# Minibinder variants against an SRPBCC domain-containing protein

Target, an SRPBCC domain-containing protein: MEKMHFSIVIDAPKEKVWKTMLDEDTYRLWTDVFMPGSHYVGEWSEGSKILFLAPDESGKMSGMISRIKENRKYEYVSIEHRGEVEDGKEKEMEWAGALENYTFHEKDDKTEVLVDMDANEEFKEML

Starting binder: EEEEALEKLLEALREFFSDDDFDEDEKEFIEIYFEMLENGNFPRPPYFRLYRKSAKIFALKFLRRNGEIFSPEFEKLKELSQEYFKAYRKRKRR

The two are predicted to dock like this:
Amino acid sequence: MEKMHFSIVIDAPKEKVWKTMLDEDTYRLWTDVFMPGSHYVGEWSEGSKILFLAPDESGKMSGMISRIKENRKYEYVSIEHRGEVEDGKEKEMEWAGALENYTFHEKDDKTEVLVDMDANEEFKEML
Amino acid sequence: EEEEALEKLLEALREFFSDDDFDEDEKEFIEIYFEMLENGNFPRPPYFRLYRKSAKIFALKFLRRNGEIFSPEFEKLKELSQEYFKAYRKRKRR
């Protein structure tokens, strides 16, 4: 499984960056740019199941099934992706266990966000 | 019309992504997102995972450039997206 590493420095304290990215209301707002109606159902607490969802072209929900592997509030969150939702049916996928990790490191009143993600090679073959 | 709304959205997104901050892998994911828009593949599996990754890159870039996601630039992109997807979802699948 291929990995992606990404970092960025944001001119804001880590609590604000964390809340803007993860809180339900702000999550809905920033994801709305990419697919109106995007949201999640579940909790960010360690061990919790969380579904990341959006309506497809017919209005039915599609998305991802995930589990929160680790949560150190305002510092680190690890999301373990398990599978997909299609037409309301949950399905574990071959890439189950793929990680999406965020590190929030505050320095000099700014926040460095480090993103570490597993990537599916199938997406790179898409045209 | 749907085609006009898509063109406006794509132009705004391409302008936003003209920044040199992204490495080659990030740029590749962003281009895949543009292709998914052009082909109408959203948000069906397996495309949902690509959409999430691209959206995260956008969100982080907004935070860096503006100190706040909810800027006038963000609101413009949101309006363009809403116009496109409203037309997209109104039309039945072919």

All structures and outcomes here are computed predictions, untested by experiment.

## 1. Glu26→Asp

Glu26→Asp is likely neutral for binding relative to the starting binder, the initial parent. In helix 2, the shorter acid rests against target Phe6, which glutamate only grazes. Binder Lys53 loses its hydrogen bond to the backbone of target Asp118, so gains and losses may cancel. The parent is retained.

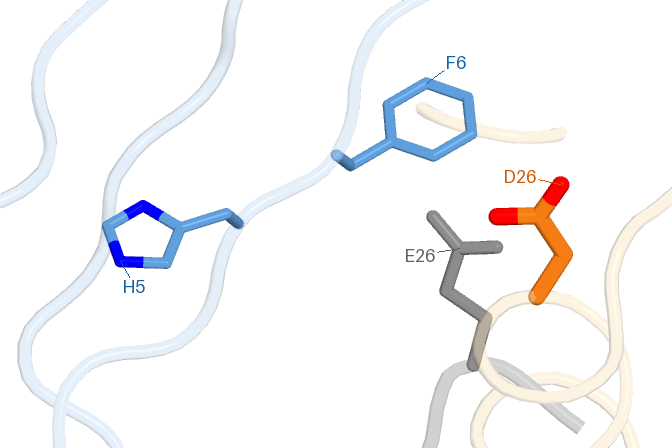
Glu26→Asp beside target His5 and Phe6, with the old side chain gray, the new one orange and target residues blue. These views use one predicted model apiece and draw its polar contacts as dashes; some don't hold up in repeat predictions, and the text doesn't count them.

## 2. Leu50→Val

Leu50→Val is a probable wash. The smaller helix 3 side chain keeps target Phe123 but no longer reaches Met126, suggesting that the latter contact is dispensable. Leucine stays.

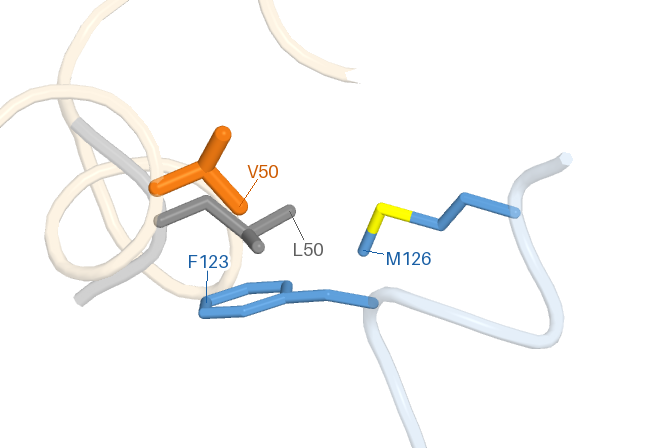
Leu50→Val with target Phe123 and Met126.

## 3. Leu60→Asn

Leu60→Asn is predicted to make the binder bind worse. Leucine, in helix 3, fills a hydrophobic patch formed by target Phe6, Ile8, Met21 and Val113. The variant cannot be placed reliably, plausibly because burying a polar amide there is costly. The change is dropped.

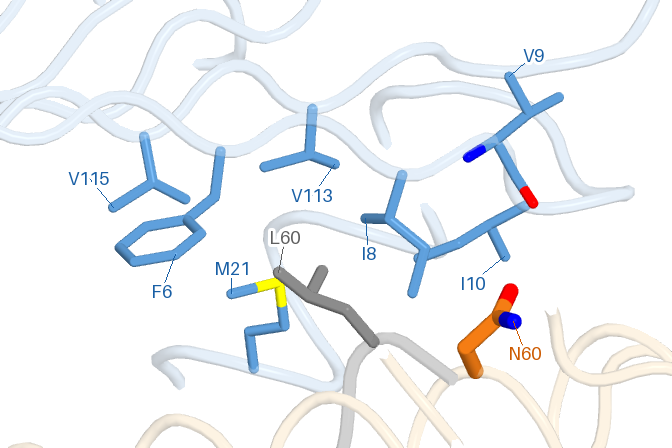
Leu60→Asn with target Phe6, Ile8, Met21 and Val113.

## 4. Tyr33→Val/Arg89→Phe

Prediction places Tyr33→Val/Arg89→Phe far above the parent. Valine in helix 2 preserves tyrosine's contact with target Phe34. In helix 4, phenylalanine gives up arginine's hydrogen bonds to the backbone of target Pro36 and Pro55, and lies against Pro36 and Glu57.

Elsewhere, binder Glu28 and the Asp25 backbone gain hydrogen bonds to target Asn120, and binder Leu13 meets target Phe34. Helix 2 may be better seated, though neither change can be credited alone. This design becomes the parent.

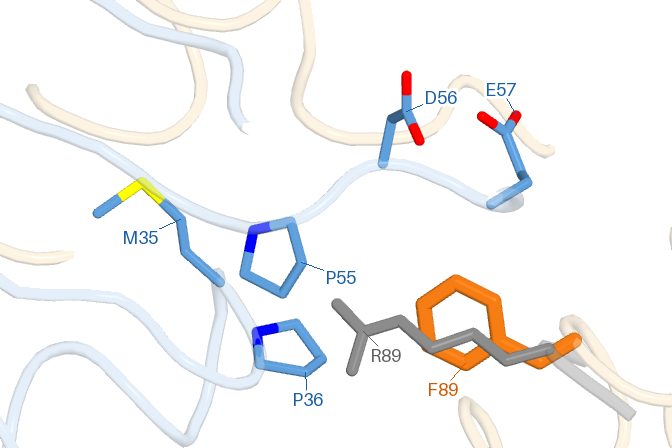
Arg89→Phe with target Pro36, Pro55 and Glu57.

## 5. Glu28→Ala/Phe85→His

Introduced into the new parent, Glu28→Ala/Phe85→His produces a large loss in predicted binding. Alanine in helix 2 cannot maintain glutamate's hydrogen bond to target Asn120 or its salt bridge with Lys124. Histidine in helix 4 keeps target Pro36 but loses Phe34. Either loss could matter, and neither change is kept.

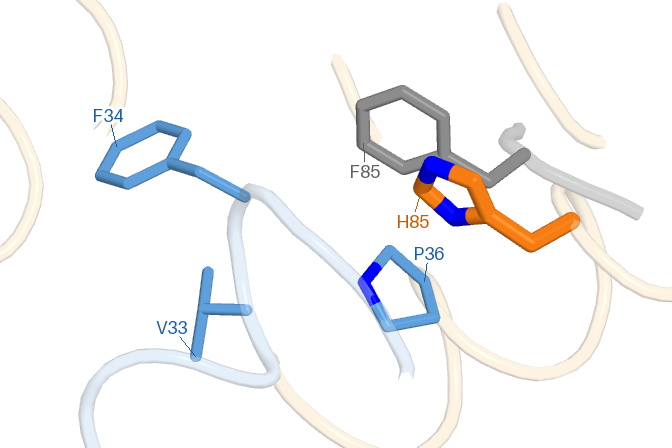
Phe85→His with target Val33, Phe34 and Pro36.

## 6. Phe48→His

The Phe48→His variant is expected to be a much weaker binder. Phenylalanine in helix 3 nests among target Met35, Phe52, Leu53, Ser62, Gly63 and Met64, whereas histidine touches only Gly63 and Glu84. The more polar ring seems poorly suited to this largely hydrophobic site, despite a new salt bridge from binder Arg49 to target Glu84. Phenylalanine stays.

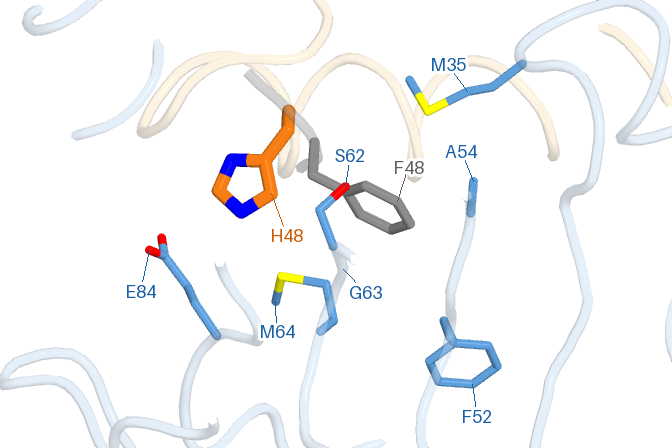
Phe48→His with target Met35, Phe52, Gly63, Met64 and Glu84.

## 7. Pro43→Val

Pro43→Val is likely to be strongly detrimental to binding. Both residues contact target Met35, but the variant loses helix 2's hydrogen bonds to target Asn120. Proline's rigid backbone may hold the loop between helices 2 and 3 in a useful shape. The parent is unchanged.

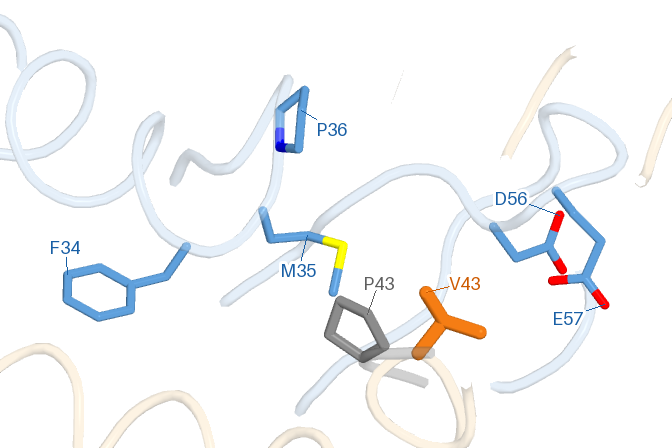
Pro43→Val with target Met35, Pro36 and Asp56.

## 8. Glu26→Asp

Glu26→Asp, applied to the current parent, is a probable major impairment. Glutamate here lies against target Met4 and Phe6, while aspartate only brushes Phe6, and the nearby hydrogen bonds to target Asn120 disappear. The contrast with design 1 suggests that length matters once helix 2 makes these contacts. Glutamate stays.

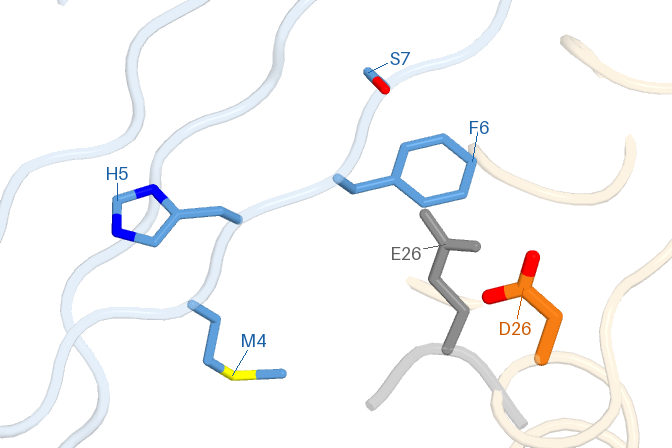
Glu26→Asp with target Met4 and Phe6.

## 9. Ile32→Phe/Phe70→Trp

Ile32→Phe/Phe70→Trp is modelled as making the binder bind worse. Residue 32 in helix 2 moves from target Asn120 and Lys124 to Phe123 and Met126, and binder Glu28 loses Asn120. In the loop after helix 3, tryptophan keeps phenylalanine's contact with target Leu29. Displacement of helix 2 is a possible cause, but the changes are not separated. Both are dropped.

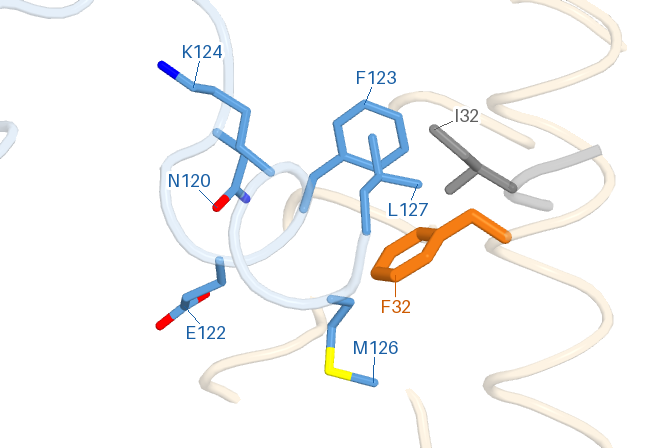
Ile32→Phe with target Asn120, Phe123, Lys124 and Met126.

## 10. Phe70→Tyr/Phe74→Gln

Phe70→Tyr/Phe74→Gln falls far below the parent in predicted binding. Tyrosine still touches target Leu29. Glutamine in helix 4 trades aromatic packing against target Trp30 and Val33 for a hydrogen bond to the Leu29 backbone. That may be poor compensation on a nonpolar surface, although tyrosine could also contribute. The parent stands.

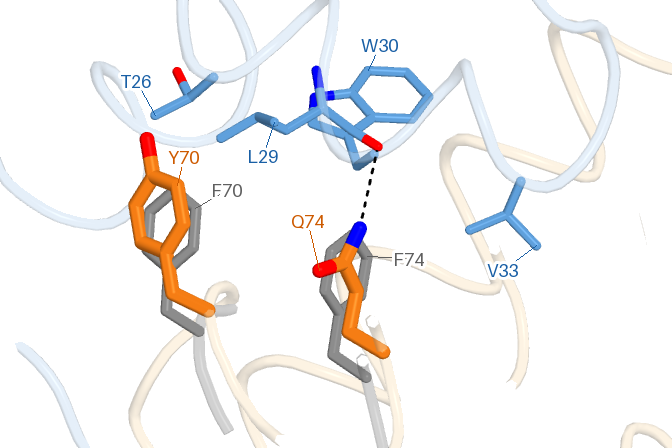
Phe70→Tyr/Phe74→Gln with target Leu29, Trp30 and Val33.

## 11. Phe29→His/Leu50→Val

Phe29→His/Leu50→Val produces a loss in computed binding. Phenylalanine in helix 2 sits against target Asn120 and Phe123, whereas histidine scarcely reaches Phe123, and neighbouring binder Glu28 loses Asn120. Val50 keeps target Phe123 and was tolerated in design 2, making histidine the likelier cause, although that parent differed. Neither change is kept.

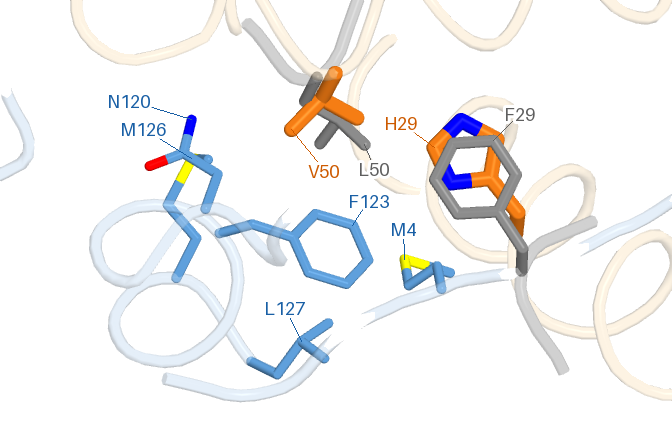
Phe29→His/Leu50→Val with target Asn120 and Phe123.

## 12. Phe70→Gly/Phe89→Ala

The Phe70→Gly/Phe89→Ala variant is predicted to be a far weaker binder. Glycine gives up target Leu29 and may loosen the loop, while alanine keeps target Glu57 but loses Pro36. Removing the rings probably sacrifices packing at both ends of helix 4, in unknown proportions. Both phenylalanines stay.

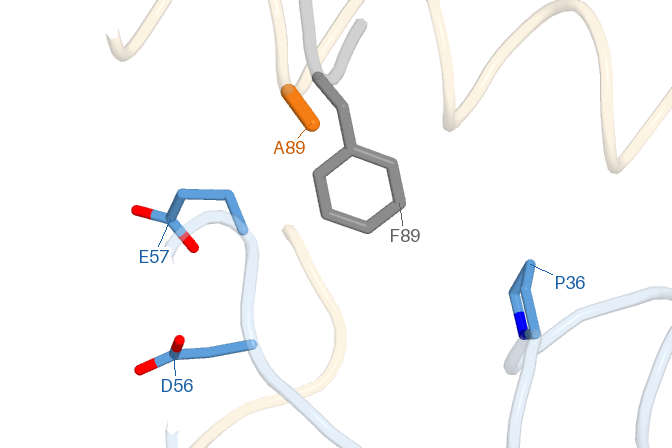
Phe89→Ala with target Pro36, Asp56 and Glu57.

## 13. Tyr47→Val

Tyr47→Val is likely to harm binding greatly. Both side chains touch target Met126 from the start of helix 3, so the local contacts do not explain the result. Farther away, the hydrogen bonds to target Asn120 are lost, as is binder Leu13's contact with target Phe34. Tyrosine stays.

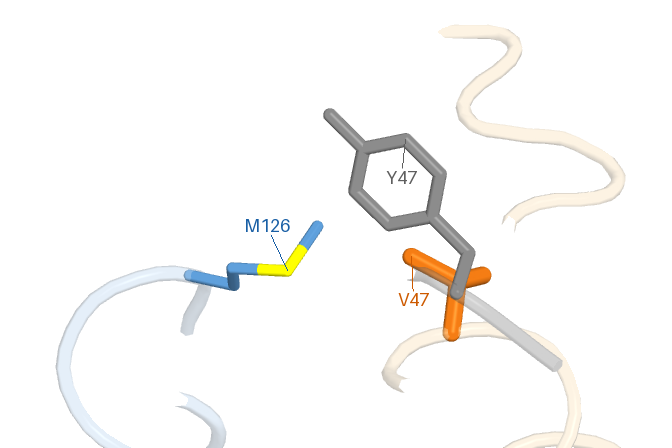
Tyr47→Val with target Met126.

## 14. Arg52→His/Leu60→Ile

Arg52→His/Leu60→Ile is a probable severe impairment, and no reliable bound arrangement emerges. In the parent's helix 3, arginine hydrogen-bonds to target Tyr27 and forms a salt bridge with Glu100; shorter, mostly uncharged histidine is unlikely to do both. Isoleucine remains hydrophobic, but its branching may fit poorly against target Phe6, Ile8 and Met21. Either could be responsible, and both are dropped.

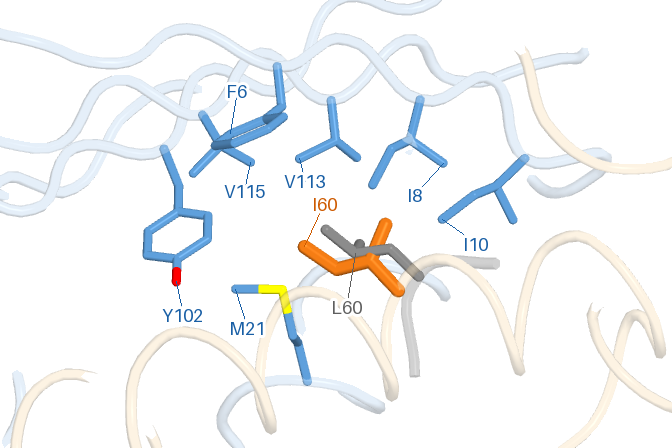
Leu60→Ile with target Phe6, Ile8, Met21 and Val113.

## 15. Ile32→Leu/Lys53→Phe

Ile32→Leu/Lys53→Phe is expected to make the binder bind worse. Leucine shifts from target Asn120 and Lys124 to Met126 and Leu127. In helix 3, phenylalanine packs against target Val115 and Met117 but cannot supply lysine's hydrogen bonds to Asn120 and the Asp118 backbone. Both changes withdraw from Asn120, which may explain the loss. The parent is retained.

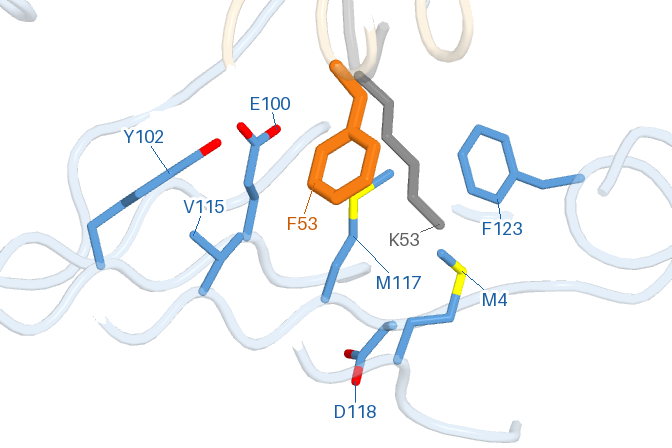
Lys53→Phe with target Val115, Met117 and Asp118.

## 16. Phe22→His/Leu63→Asn

Prediction puts Phe22→His/Leu63→Asn well below the parent, with a large loss and no dependable binding geometry. Leu63 in helix 3 contacts target Ile10 and Thr20, where an amide may be unwelcome. Binder loop residue Phe22 has no persistent target contact, but replacing it could disturb the binder's fold. Neither change is kept.

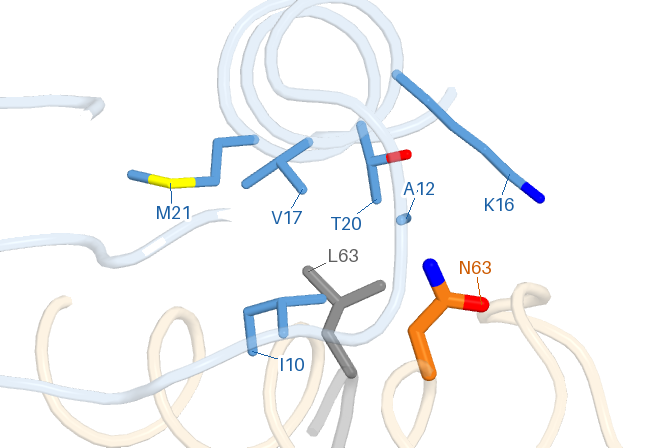
Leu63→Asn with target Ile10, Thr20 and Met21.

## 17. Phe85→Trp

Phe85→Trp produces a gain in predicted binding. Tryptophan in helix 4 keeps target Pro36, gives up Phe34 and hydrogen-bonds to the backbone of target Val33. Binder Met36 and Tyr47 also reach target Leu127. The indole probably helps by combining a broad nonpolar face with a donor that phenylalanine lacks. This design becomes the parent.

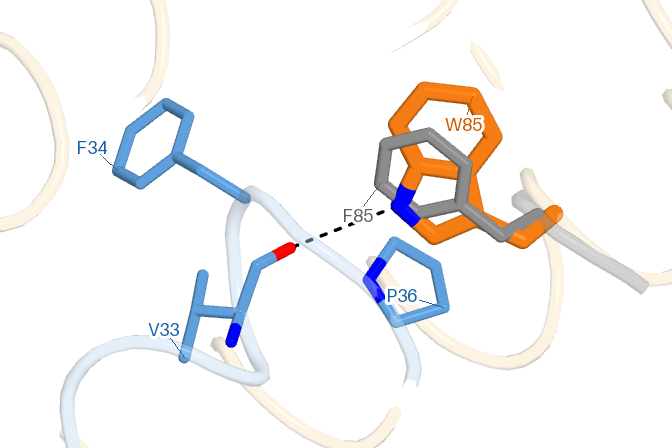
Phe85→Trp with target Val33, Phe34 and Pro36.

## 18. Tyr51→Trp

As a variant of this parent, Tyr51→Trp is a much weaker binder in the prediction. Both rings contact target Phe34 and Met35 from helix 3, yet helix 2 loses its hydrogen bonds to target Asn120 and its contact with Met4. The bulkier ring may shift the binder, though its own contacts offer no explanation. Tyrosine stays.

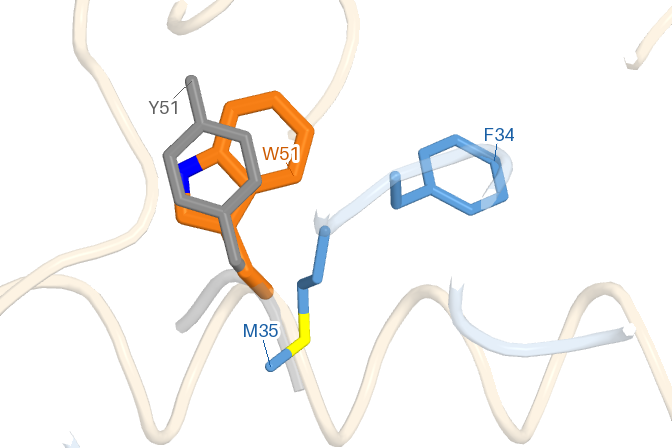
Tyr51→Trp with target Phe34 and Met35.

## Final design and target preferences

The best design is design 17, carrying Tyr33→Val/Phe85→Trp/Arg89→Phe. It is predicted to bind far better than the starting binder, with a confidently modelled interface.

Final binder: EEEEALEKLLEALREFFSDDDFDEDEKEFIEIVFEMLENGNFPRPPYFRLYRKSAKIFALKFLRRNGEIFSPEFEKLKELSQEYWKAYFKRKRR

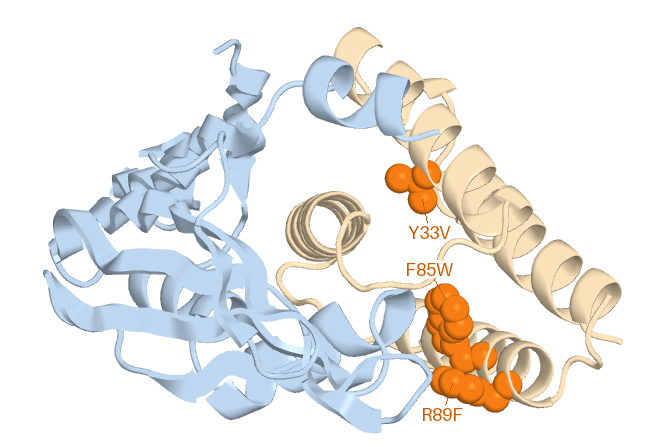
The final complex, with the target pale blue, the binder pale orange and side chains that differ from the start as orange spheres.

The predictions favor a hydrophobic helix 3, with binder Phe48 against target Met35, Phe52 and Met64, and binder Leu60 against target Phe6, Ile8 and Met21. Binder Pro43, Tyr47 and Tyr51 are best preserved, while position 50 tolerates valine in the starting binder. At position 85, a large ring with a donor for the target Val33 backbone is favored.

Paired changes give less certain support for nonpolar binder residues at 29, 32, 33, 63, 70, 74 and 89, and for long, charged ones: Glu28 facing target Asn120 and Lys124, Arg52 facing target Glu100, and Lys53 facing the target Asp118 backbone.

The predictions disfavor polar replacements at hydrophobic sites, shortening binder Glu26 once it reaches target Met4, and extra bulk at position 51. Many weaker designs lose helix 2's hydrogen bonds to target Asn120, even after distant changes, so these bonds may mark a well-seated binder and appear worth preserving.